Client: Which surface does my minibinder cover? The target is a phage integrase SAM-like domain-containing protein from Chryseobacterium.

Target sequence: MCAKKATKNFLVKTDKFLVDNFKICSFTYYKDNDLLSLFSYRHYLGLVLLNVQKNFQMKYGEVLKPNEQYLVFYKKRGTKIGQTKEERVLESINFLLPIKYSDLYYELMHTYYINEKSDSSSYSISAFFEFLVSFVSANTLDYFIVEL

Starting binder: MSKYEIRERIFLAHKKAVREVQSSPDPGVLIRIRLDLSDVDVEGISEEERNALARSLQRAASHQFEDVKVWFEGNNLYLEARKRAQ

The predicted pose of the binder on its target:
Amino acid sequence: MCAKKATKNFLVKTDKFLVDNFKICSFTYYKDNDLLSLFSYRHYLGLVLLNVQKNFQMKYGEVLKPNEQYLVFYKKRGTKIGQTKEERVLESINFLLPIKYSDLYYELMHTYYINEKSDSSSYSISAFFEFLVSFVSANTLDYFIVEL
Amino acid sequence: MSKYEIRERIFLAHKKAVREVQSSPDPGVLIRIRLDLSDVDVEGISEEERNALARSLQRAASHQFEDVKVWFEGNNLYLEARKRAQ
């Protein structure tokens, strides 16, 4: 007896090279750990979010839940990227995420911005994805069961 | 070597360099890491694309470190960065 799992389209739009880096990191992880049977970009994103959750719990002592006002703000931001004079080639990647991982993404994004005192004009799903790519480059990922 | 393979090798080298900076014992010290890519055909991607790639890697690494610079010079990839003081 399994509860019905709701999913949500989770769209990221950012620098093409960062999307490529994420994809290469994901494939490399599953190949190197003999886990290719589990491979998908959404499974990897779930795994990354669980690793960041562990890291933030250790680093900040807790993962913060955004109140409704913050959630409305983050959802209005969506994939918007702050104005910049730098020219970038943008690429989109879409994840079908279970609601629990969509919620976790917002919680970690909120925790990051509150603790790092980032400029609120750059609070977006896509801007936090840049942190996620940086995180997987700097850290070895532990395996967690990802419930899709 | 395909462009995908070249980029893959570059991303993995950058990852190695990032981890070397992360493991450094001294925050606040500017560290320069040189990664030898002689066995990678980096000329298989244009100078313009290499520069754009370096800028993207630099922007991403700036989430973890201070004073980050990423660039290519000959067959080498460089990362220069300072661990955040804590």
């Amino acid at each position: 007896m399994c509860a019905k799992k709701a999913t949500k389209n989770f769209l990221v739009k950012t620098d093409k090279f960062l999307v490529d880096n994420f994809k290469i990191c994901s494939f490399t992880y599953y190949k190197d750990n003999d886990l290719l049977s589990l491979f998908s970009y959404r499974h990897y994103l779930g795994l990354v979010l669980l690793n960041v959750q562990k890291n933030f719990q250790m680093k900040y002592g807790e993962v913060l839940k955004p109140n409704e006002q913050y959630l409305v703000f983050y959802k209005k931001r969506g994939t918007k990227i702050g104005q910049t004079k730098e020219e970038r080639v943008l690429e989109s990647i879409n994840f079908l995420l279970p609601i629990k991982y969509s919620d976790l993404y917002y919680e970690l994004m909120h925790t990051y911005y509150i603790n790092e005192k980032s400029d609120s004009s750059s609070y977006s799903i896509s801007a936090f994805f840049e942190f996620l790519v940086s995180f997987v480059s700097a850290n070895t990922l532990d395996y967690f069961i990802v419930e899709l | 070597m395909s462009k995908y393979e070249i980029r893959e090798r570059i991303f993995l080298a950058h990852k190695k360099a990032v981890r070397e900076v992360q493991s450094s014992p001294d925050p606040g010290v500017l560290i320069r890491i040189r990664l030898d890519l002689s066995d990678v055909d980096v000329e298989g991607i244009s100078e313009e694309e290499r520069n754009a790639l370096a800028r993207s890697l630099q922007r991403a690494a700036s989430h973890q470190f201070e004073d980050v610079k990423v660039w290519f010079e000959g067959n080498n990839l460089y990362l220069e960065a300072r661990k955040r003081a804590q």

Consultant: Mainly two helical stretches, one bearing target F17, D20, N21 and I24, the other running from target E130 to A138. The binder's first helix, including F11 and R19, and its second, including S56 and H63, lie across them. All structures and binding effects here are computed, and only experiments could confirm them. Each variant is compared with the parent, the best design so far.

Client: Binder E8 rests against target I24. What does E8->R do?

Consultant: Computed binding stays level, so the parent is kept. Arginine also rests on target I24, suggesting that this contact is indifferent to charge.

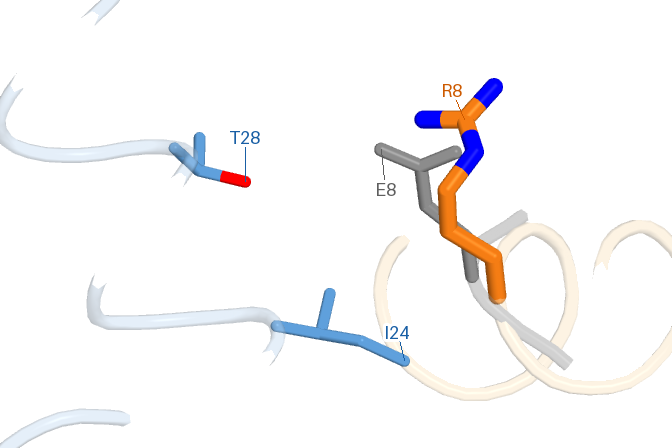
E8->R beside target I24 and T28, with the old side chain gray, the new one orange and target residues blue. Here and below, any dashes link polar atoms that lie close in one sampled model; the discussion ignores those that don't recur across predictions.

Client: Binder A52 and S56 both touch target F17, and the serine hydrogen-bonds to target D15. What about A52->M with S56->D?

Consultant: That variant comes out far behind in the prediction, with no reliable bound arrangement. Aspartate may repel target D15, but the two replacements cannot be judged separately.

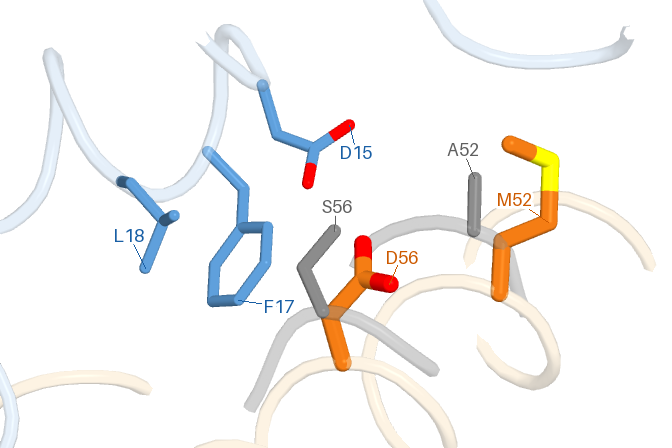
S56->D and A52->M near target D15, F17 and L18.

Client: And L12->A, where the leucine has no consistent contact with the target?

Consultant: It is expected to reduce affinity, so leucine stays. Alanine has no consistent contact either, which leaves the loss unexplained.

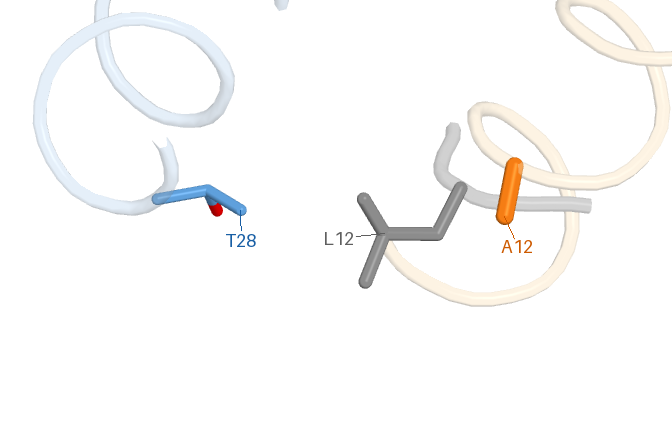
L12->A near target T28.

Client: Binder R7 touches target F17 and forms a salt bridge with target D20, close to target K16. How does R7->L fare?

Consultant: Computed binding goes up, and this becomes the parent. Leucine keeps the contact with target F17, while binder E49 loses its own. A nonpolar neighbor for that ring, plus relief from repulsion by target K16, probably outweighs the lost salt bridge.

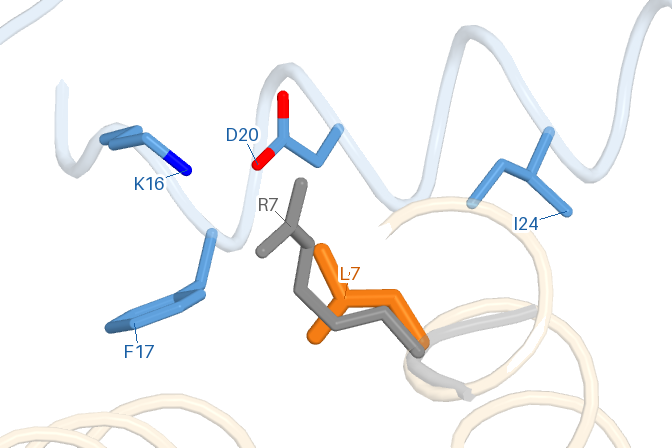
R7->L among target K16, F17, D20 and I24.

Client: Binder F11 lies over target D20, N21 and I24. What happens with F11->S?

Consultant: Computed binding goes down sharply, and phenylalanine is retained. Serine hydrogen-bonds to target N21, but a small polar group apparently cannot make up for the ring's broad packing.

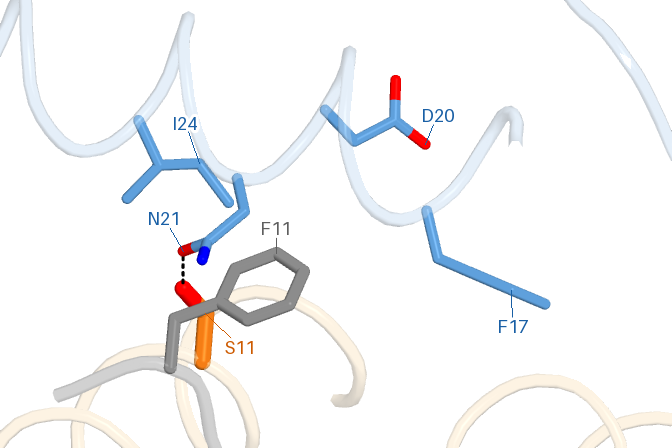
F11->S facing target F17, D20, N21 and I24.

Client: K15->E reverses a charge on a side chain touching target S137. Does that matter?

Consultant: The prediction is about even, leaving the parent in place. Glutamate touches the same serine, so the contact seems not to require a positive charge.

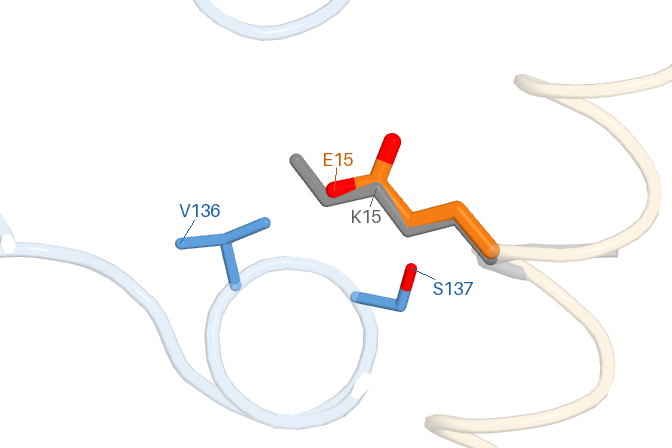
K15->E beside target V136 and S137.

Client: Binder R19 hydrogen-bonds to the backbone of target S137 and N139 and lies against target A138. What if R19->V accompanies E8->R, next to target I24?

Consultant: The pair is computed to be unfavorable and is dropped. Binder R8 still meets target I24, but valine only grazes target S137 and A138. Since E8->R alone is neutral in an earlier parent, the missing hydrogen bonds are the likely cause.

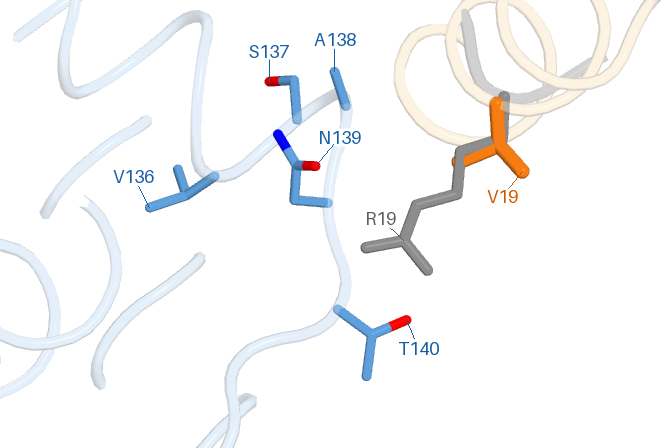
R19->V near target V136 through T140.

Client: Binder H63 hydrogen-bonds to target Y112 and E130 and sits against target F131 and S134. Binder Q64 hydrogen-bonds to target S134 and touches target A138. What about H63->V with Q64->H?

Consultant: Together they are expected to reduce affinity greatly, so neither is kept. Valine still contacts target F131 and S134, but its side chain cannot hydrogen-bond. Binder H64 bonds to the backbone of target S134, while binder R19 loses its bond to target S137. The polar contacts lost at binder position 63 may matter most, though this variant cannot isolate them.

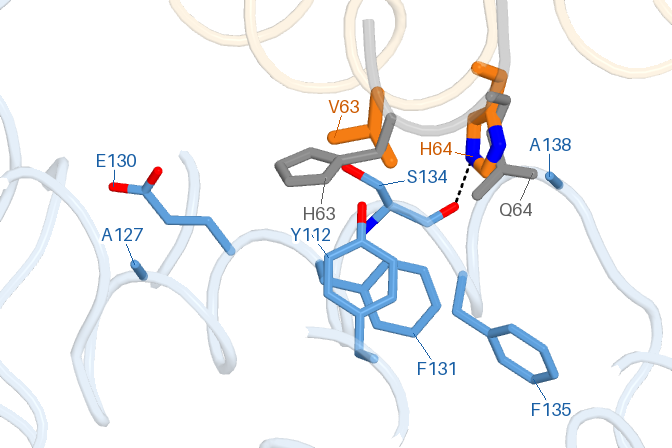
H63->V and Q64->H with target Y112, E130, F131, S134 and A138.

Client: Suppose L7->Y, against target F17, comes with R19->K, where arginine bonds to the target backbone?

Consultant: This falls far behind in the prediction, and the parent stands. Tyrosine still meets target F17, and lysine touches target A138 without the backbone bonds. Lysine may be a poor substitute for arginine's branched hydrogen-bonding tip, although tyrosine's bulk could contribute.

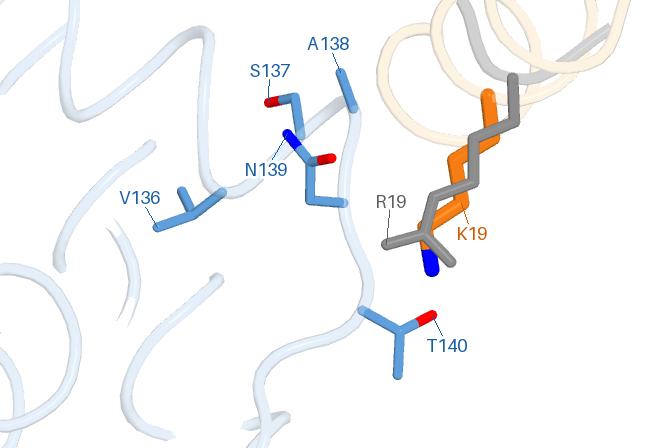
R19->K alongside target V136 through T140.

Client: Binder R59 forms salt bridges with target D15 and E130, near target R88. How does R59->Q do with H63->L, where histidine bonds to target Y112 and E130?

Consultant: The combination is computed to be strongly unfavorable and is set aside. No dependable binding geometry emerges. Removing both polar partners of target E130 is a plausible reason.

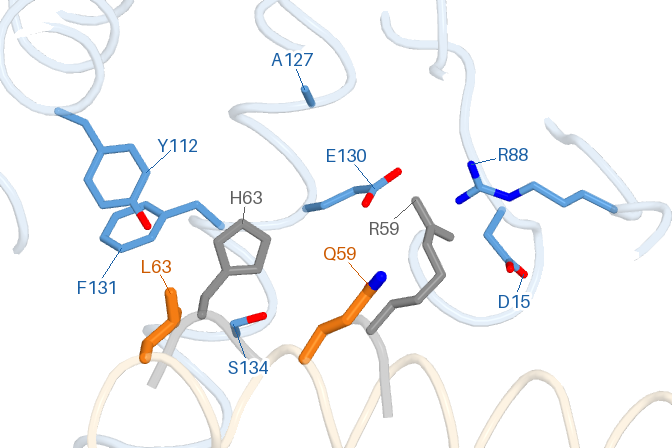
H63->L and R59->Q near target D15, R88, Y112 and E130.

Client: Binder A60 has a backbone hydrogen bond to target S134. What about A60->L plus H63->K, replacing that same histidine?

Consultant: Computed binding goes down, so the parent is unchanged. Leucine reaches target L18, V133 and S134 but lacks the backbone bond. Lysine forms a salt bridge with target E130 but misses target Y112 and F131. The new contacts seemingly fail to repay those lost, and either replacement could be responsible.

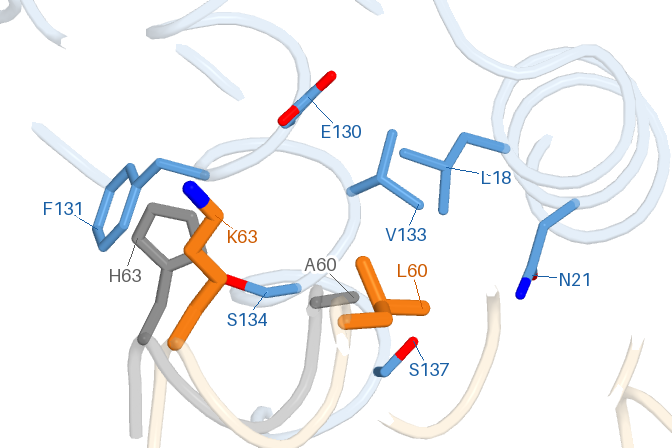
H63->K and A60->L among target L18, E130, F131, V133 and S134.

Client: Binder K15 touches target S137, and in this parent binder A52 just brushes target F17. What do K15->R and A52->L give?

Consultant: They come out ahead in the prediction, and both are carried forward. Arginine stays against target S137, leucine lightly contacts target F17, E87 and V89, and binder R19 gains a hydrogen bond to the backbone of target V136. That bond and the wider coverage may help, but neither replacement can take sole credit.

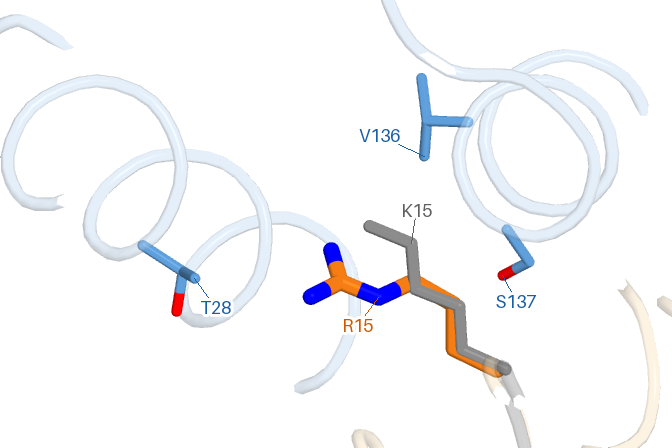
K15->R with target T28, V136 and S137.

Client: What about A60->V alone, at the alanine whose backbone bonds to target S134?

Consultant: It is expected to enhance affinity and joins the parent. Valine preserves that bond and adds packing against target V133 and S134, although binder S56 loses touch with target F17. It probably fills a small space. Leucine might be too large there, but it appears only alongside H63->K.

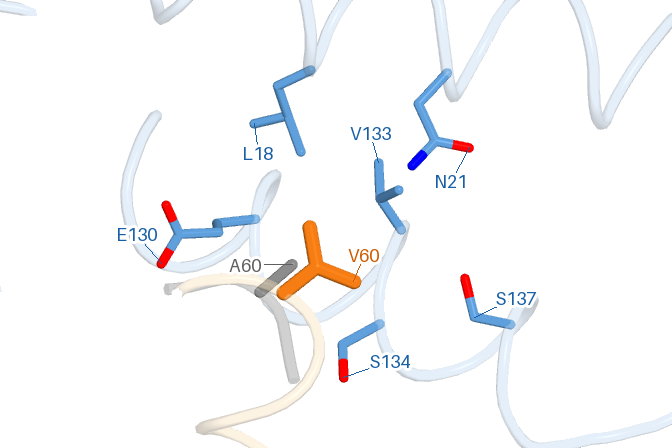
A60->V facing target L18, N21, V133 and S134.

Client: Binder R59 now has salt bridges to target D15, E86 and E130, and lies against target R88. What does R59->N do?

Consultant: Computed binding hardly moves, so arginine remains. Asparagine only skims target E86, R88 and E130. Perhaps escaping repulsion from target R88 offsets losing the salt bridges.

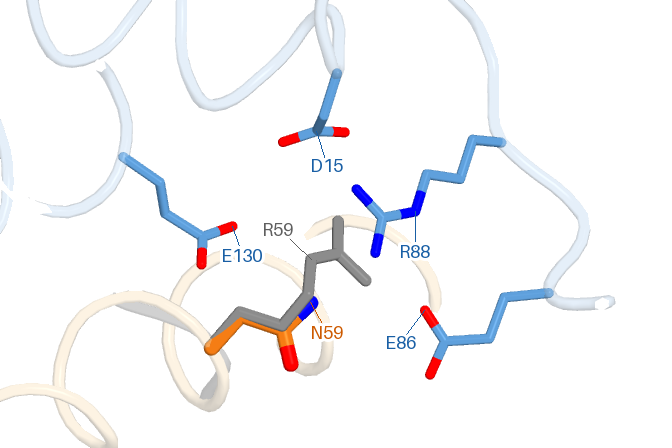
R59->N amid target D15, E86, R88 and E130.

Client: Binder L12 now grazes target T28, and binder V18 touches target A138. How about L12->V with V18->I?

Consultant: No clear change in affinity is expected, and neither is adopted. Binder V12 has no lasting contact, while isoleucine meets target S137 and A138. Binder R15 picks up target C25, and binder Q22 gains target A138 as binder R19 loses it. These shifts may simply balance.

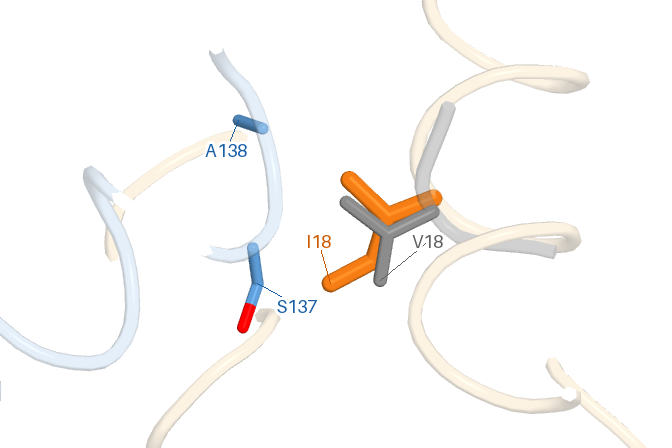
V18->I beside target S137 and A138.

Client: And E8->L, at the glutamate resting on target I24?

Consultant: It is computed to be roughly neutral, so glutamate stays. Leucine touches target I24 too, suggesting that any of these side chains supplies enough hydrocarbon for that contact.

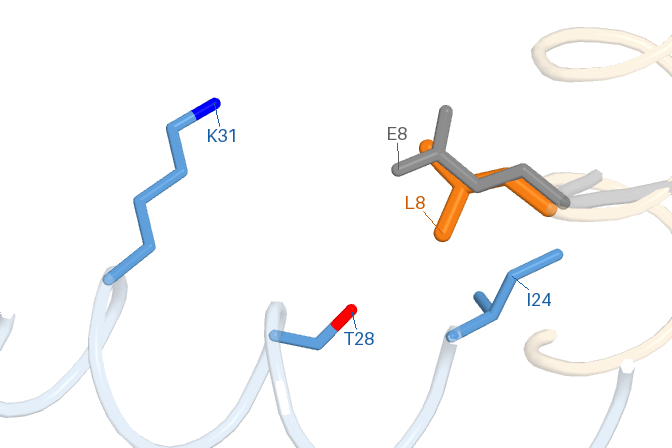
E8->L near target I24, T28 and K31.

Client: Which design is best overall?

Consultant: The one carrying R7->L, K15->R, A52->L and A60->V. It comes out far ahead of the start in the prediction, with a confidently modelled interface.

Its sequence is: MSKYEILERIFLAHRKAVREVQSSPDPGVLIRIRLDLSDVDVEGISEEERNLLARSLQRVASHQFEDVKVWFEGNNLYLEARKRAQ

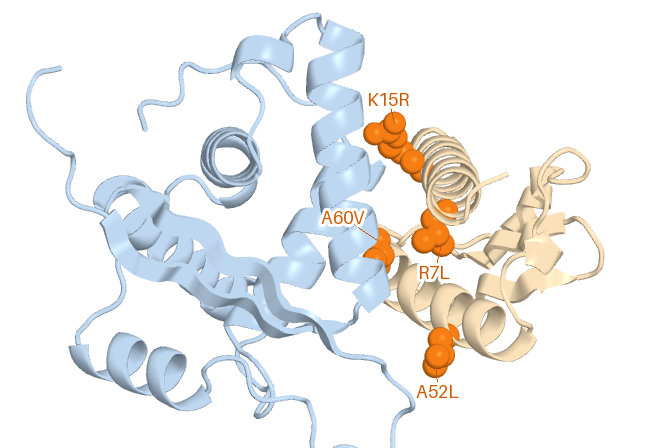
The final complex, with the target pale blue, the binder pale orange and side chains that differ from the start as orange spheres.

Client: What does this target want from a binder?

Consultant: On the binder's first helix, the predictions favor leucine at 7 against target F17, a broad ring at 11 over target N21 and I24, and arginine at 19 to hydrogen-bond to the target backbone. On its second, they favor compact, nonpolar valine at 60 against target V133 and S134. Evidence from paired replacements also supports binder R15 with L52, and keeping the hydrogen-bonding binder residues S56, H63 and Q64.

Binder positions 8, 15 and 59 tolerate the single replacements tried. The predictions argue against shrinking binder F11 to serine or L12 to alanine. Less directly, they discourage replacing binder R19 or H63, or placing an acid beside target D15.